Mutations in a nanobody designed against a Corynebacterium SRPBCC domain-containing protein

Target sequence: MRDFTASFSVPATREEVYEAITKPKTWWDERVEGDAAEQGSEFHYSDDDRYVGFSVKEADDGKRIVWDVEPTDNPKEDHEWDDTSLIFDIEEDESGKTKVNFTHRGMRPHDSGYEEIAKEWRERIAKGLQPLIRRREENSTDS

Starting nanobody, numbered sequentially along the chain: QVQLQESGGGLVQAGGSLRLSCAASGNISDIFEIGWYRQAPGKEREFVAAISDGDVTFYADSVKGRFTISRDNAKNTVYLQMNSLKPEDTAVYYCASDDYLYWGQGTQVTVSS

Here is the predicted structure of the unmutated complex.
């Protein structure tokens, strides 16, 4: 099994970070639909080429979220995501900032799809999620 | 144009450490992410680690906990600190921009048992 991981720290609270993560429509893709925040809820991502469905397996406010990839009837289902999970661990780091550890767990190590998914995550985390949280903090702390 | 240049490779015994540097020059304001990749003889190039403009870090499973990526904006340089080196870490190491348009020439890392 092969995991993708990303890490960053921001000067936001754990609760602010958790709230941002659970609204993937704002940082991942506007085509995300459903509820990504409440345990037991479902959401999905769909574009012209693929569909990926998720359930919220764990939702521990300010600490952790786990989204399991769920099989679907959709003919565009992207099977590179089968049997994998998306995990966000949120904690206070040694400097008092909030550290986020993202893991896409359980991908197959020899599939060509891993590298494309990993590139997409690097973009979504580094150009979407992390800057969104930082911009919100900069706006809230300016007088 | 951007130029990337690696340095710091060499020969080291298993369990040892090396620090690689990737110095960037040219129109570097357009680079969001610098990544390290490696290629052993007869194998495909593989991802090692990357760091973004906002200090988001990424690691391959095989190096997580042993390698640390960092950068010094004053020197326009990205570092890869490689600890607990193993013979399977032997490869030519390259740094590259996130769009893969700019690559360094590579630096050889050889870990002897």

Nothing was measured in the laboratory, and every structure and effect below is a computed prediction.

Step 1. F32L/E33D/F58Q replaced binder residues that touched target K127 (F32), formed a salt bridge with R122 (E33) and lay against F4, A6 and R122 (F58). These mutations were predicted to impair binding, and the starting design remained the template. L32 and D33 made no lasting contact, while Q58 touched F4 and hydrogen-bonded to R122. The lost contacts probably mattered, but no single mutation could be blamed.

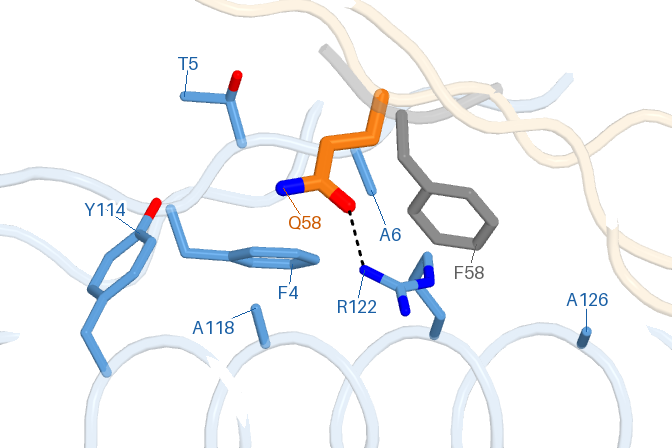
F58Q near target F4, A6 and R122, with the old side chain gray, the new one orange and target residues blue. Throughout, dashed lines are the polar contacts of just the one model drawn; the text counts only contacts that most of the models share.

Step 2. T57L changed a CDR2 residue whose backbone hydrogen-bonded to that of target strand residue S7. The predicted affinity exceeded that of the template, and T57L was carried forward. The backbone bond persisted, and binder F58 gained contact with target A126. Leucine added no target contact itself, so it may have acted by settling CDR2.

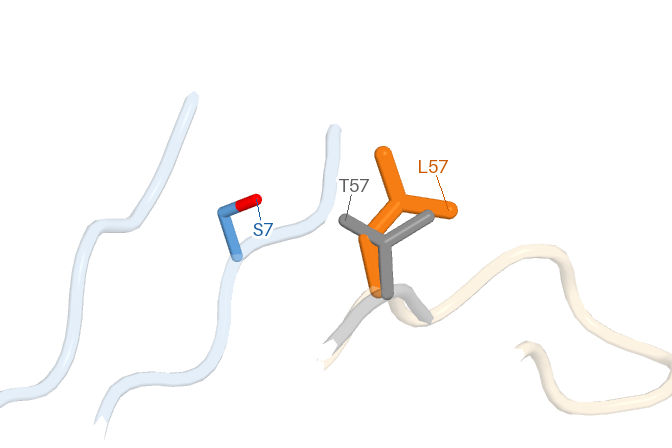
T57L beside target S7.

Step 3. S52I enlarged a CDR2 residue that grazed target helix residue A126. Modelled binding dropped sharply, and the template was kept. No reliable binding arrangement emerged, possibly because a branched side chain did not fit so close to the helix.

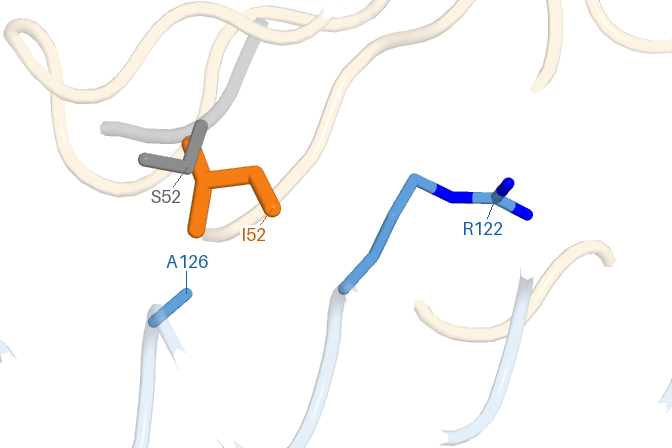
S52I near target R122 and A126.

Step 4. L57G removed the side chain from the binder residue paired with target S7. It was a large predicted loss and was discarded. The backbone pairing survived, but in CDR3, D98 lost a salt bridge to target K127, and Y100 lost contact with K119 and R122. A more flexible CDR2 may have shifted the whole binder.

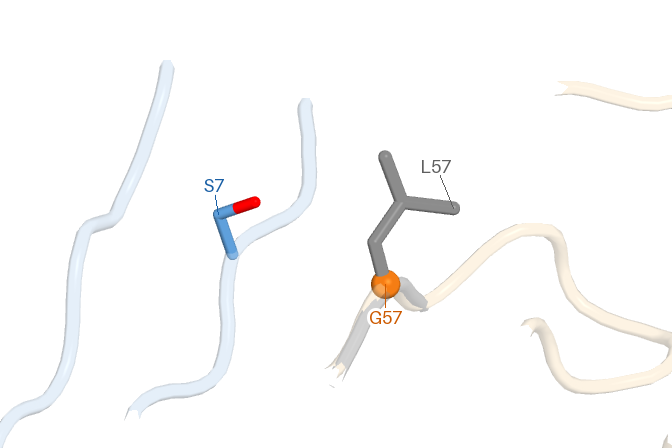
L57G beside target S7.

Step 5. F58G removed the binder ring that rested on target F4, A6, R122 and A126. The mutation was computed to be strongly destabilizing for binding and was rejected. The complex could not be modelled with confidence, suggesting that the ring anchored the binder by filling a largely nonpolar site between strand and helix.

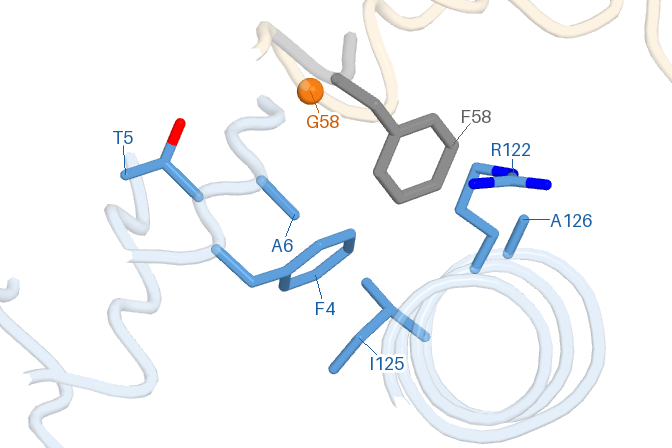
F58G, laid onto the earlier design's pose, near target F4, A6, R122 and A126.

Step 6. F58L/Y59K/Y100V replaced the same ring and two binder tyrosines: Y59 bonded through its backbone to target T5, and Y100 touched K119 and hydrogen-bonded to R122. The combination was predicted to impair binding severely and was dropped. No dependable pose was found. Losing F58 was a plausible cause, though this step did not isolate it.

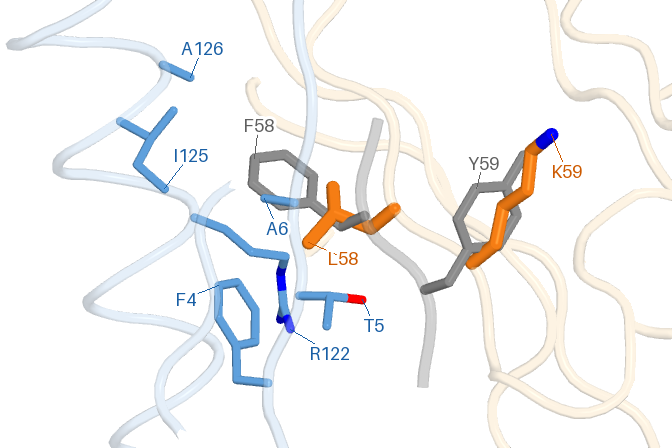
F58L and Y59K near target F4, T5, A6 and R122.

Step 7. L57Q put a polar side chain on the binder residue paired with target S7. The expected affinity trailed that of the template, which stayed. The backbone bond held, but binder F47 lost contact with target R122, and Y100 with K119. Leucine had now outperformed threonine, glycine and glutamine, perhaps through nonpolar packing within the binder.

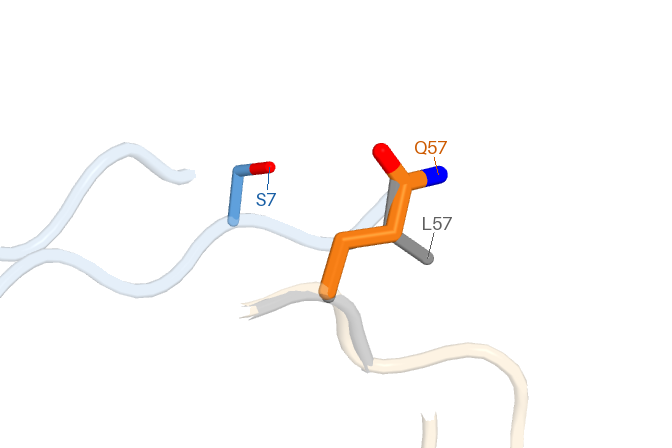
L57Q beside target S7.

Step 8. G54F added a ring to a CDR2 residue whose backbone hydrogen-bonded to target Q130. Modelled binding held about steady, and the template was unchanged. F54 kept the bond and reached target R134, so there was apparently room for bulk but no net benefit.

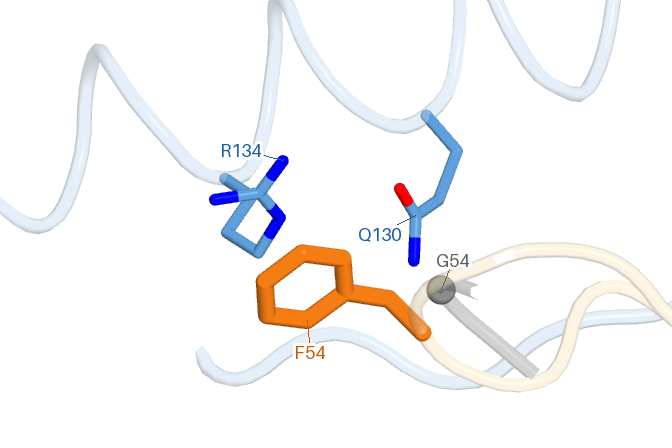
G54F near target Q130 and R134.

Step 9. A50S/S52N/D98G altered binder residues that brushed target R122 (A50) and A126 (S52) and formed a salt bridge with K127 (D98). The set was a large predicted loss and was not kept. It gave no trustworthy pose; crowding at position 52 or the missing charge could each have contributed.

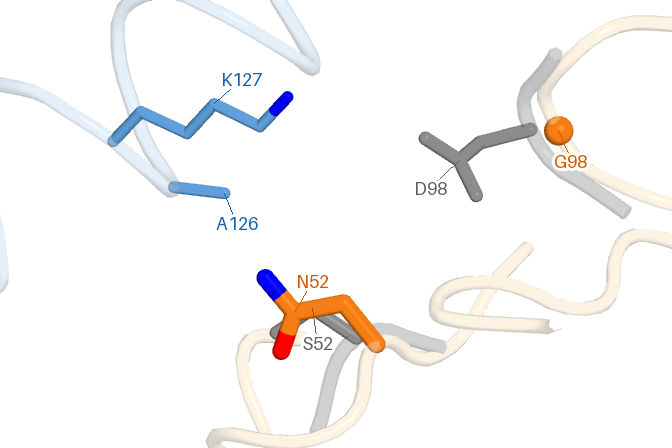
D98G and S52N near target A126 and K127.

Step 10. E33V removed the CDR1 acid that lay against target R122 and formed a salt bridge with it. The mutation was computed to stabilize binding and entered the template. V33 only grazed A126, while binder D98 switched its salt bridge from K127 to R122, and Y100 lost its hydrogen bond to that arginine. Removing E33 may have freed R122 for a better-placed partner.

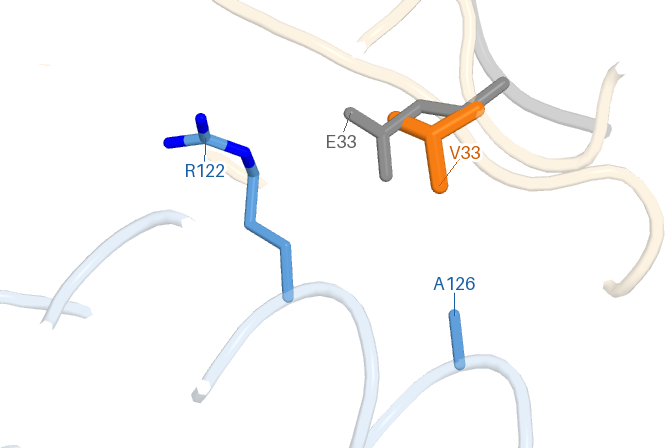
E33V near target R122 and A126.

Step 11. F32K/D55S/D98T changed binder residues that touched target K127 (F32), skimmed S7 and F8 (D55) and paired with R122 (D98). The mutations were predicted to weaken binding greatly and were discarded. The pose became uncertain, possibly because adding a lysine and removing two acids suited this positively charged helix face poorly.

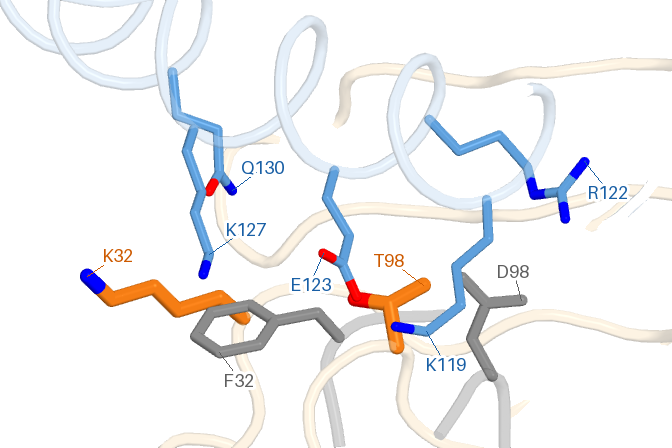
D98T and F32K near target R122 and K127.

Step 12. G54S added a small polar side chain where the binder backbone met target Q130. The predicted affinity fell below that of the template, which was retained. The hydrogen bond remained, and the contacts did not explain the decline.

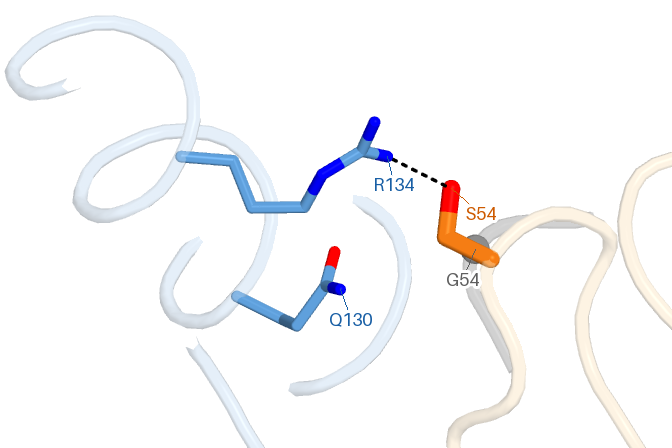
G54S near target Q130 and R134.

Step 13. S52T/D98E/Y100W enlarged binder residues that grazed target A126 (S52), formed the R122 salt bridge (D98) and lightly touched E115 and R122 (Y100). Modelled binding fell steeply, and the set was rejected. T52 pressed on A126 and binder D99 paired with target K119, but E98 and W100 held no stable contact. Charge alone at position 98 thus seemed insufficient for the R122 bridge, although the other mutations may have interfered.

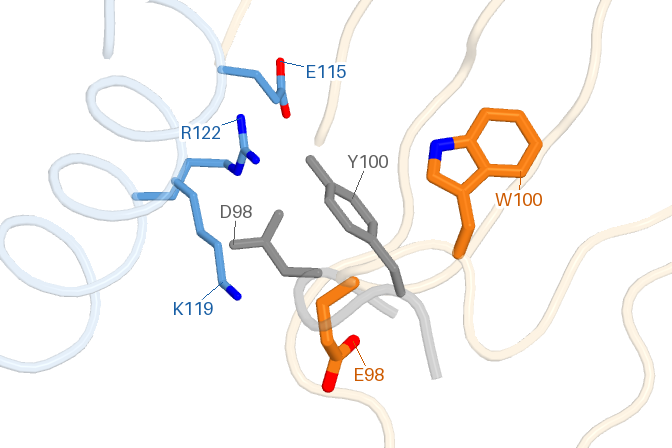
D98E and Y100W near target E115, K119 and R122.

Step 14. G54P/L57Y/F58M changed the CDR2 residues that bonded to target Q130 (G54) and S7 (L57) and covered F4, A6 and R122 (F58). The result was a large predicted loss, and the template stood. Y57 and M58 kept their predecessors' partners, while P54 touched Q130 and R134 without the hydrogen bond. Proline's rigidity or methionine's poorer fit may have contributed.

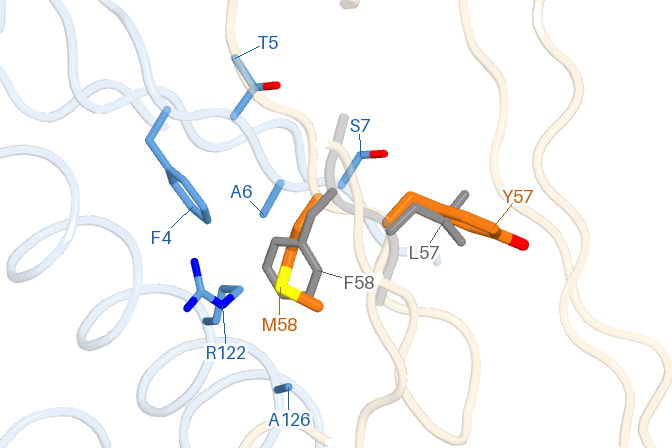
F58M and L57Y near target F4, A6, S7 and R122.

Step 15. F32D/Y100G/L101D replaced binder F32, which lay against target K127, Y100, which skimmed E115 and R122, and L101, which had no lasting target contact. The combination was computed to stabilize binding and became the template. D32 stayed against K127 and added a salt bridge, while G100 and D101 made no steady contact. The new charge pair was a likely contributor, but it was not tested alone.

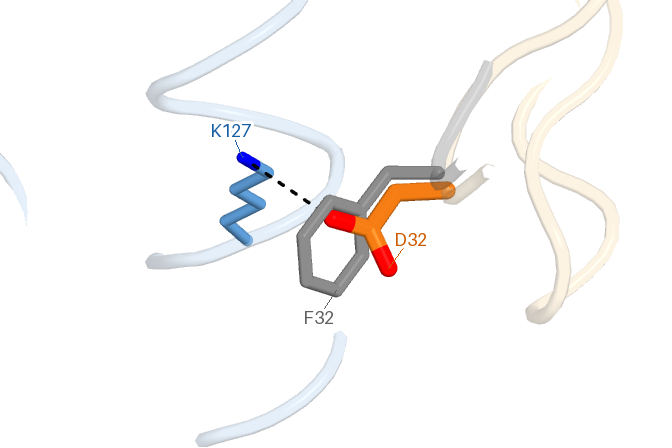
F32D beside target K127.

Step 16. D98Y replaced the CDR3 acid paired with target R122. It was predicted to impair binding severely and was dropped. Y98 only brushed K119, R122 and E123, suggesting that a neutral ring could not substitute for the salt bridge.

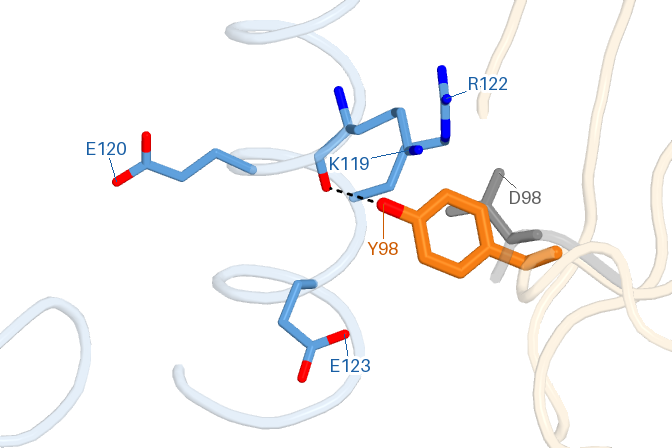
D98Y near target K119, R122 and E123.

Step 17. D55P changed a CDR2 residue in light contact with target S7 and F8. The predicted affinity roughly equalled that of the template, which was kept. P55 remained peripheral. Binder G54 lost its bond to target Q130 while V56 gained contact with I125 and A126, changes that may have offset each other.

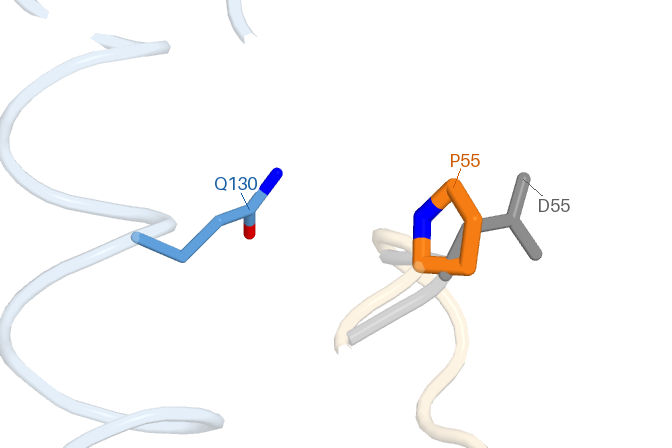
D55P near target Q130.

The best design came from step 15 and carried F32D/E33V/T57L/Y100G/L101D. It was predicted to bind far better than the starting nanobody, with a confidently modelled interface.

Final sequence: QVQLQESGGGLVQAGGSLRLSCAASGNISDIDVIGWYRQAPGKEREFVAAISDGDVLFYADSVKGRFTISRDNAKNTVYLQMNSLKPEDTAVYYCASDDGDYWGQGTQVTVSS

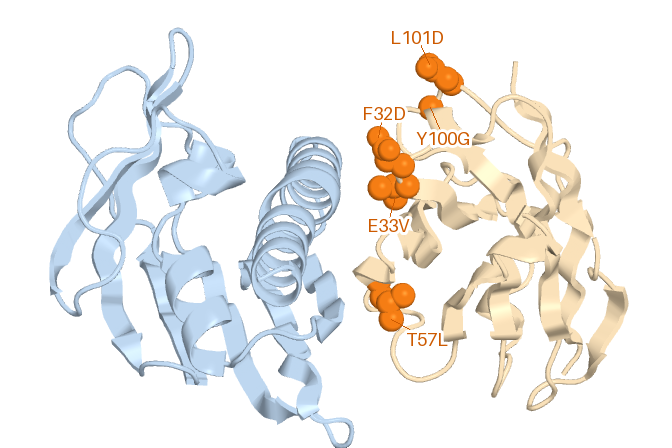
The final complex, with the target pale blue, the binder pale orange and side chains that differ from the start as orange spheres.

Overall, the predictions favored a binder that gripped the target's N-terminal strand and neighboring helix together. Along the strand, they favored phenylalanine at binder position 58 against target F4, A6 and helix residue R122, and leucine at 57 with its backbone paired to S7. Binder V56 covered target F8 and Q130, and D61 bonded to the backbone of D3. Along the helix, they favored well-placed acids: aspartate at binder 98 for target R122, which F47 also touched, and probably aspartate at 32 for K127. Valine was preferred to a second acid near R122 at position 33.

Binder position 54, backbone-bonded to target Q130, accepted glycine or phenylalanine, and position 55 tolerated proline. The predictions argued against removing the F58 ring, replacing D98, enlarging S52, and placing glycine or glutamine at 57 or serine at 54.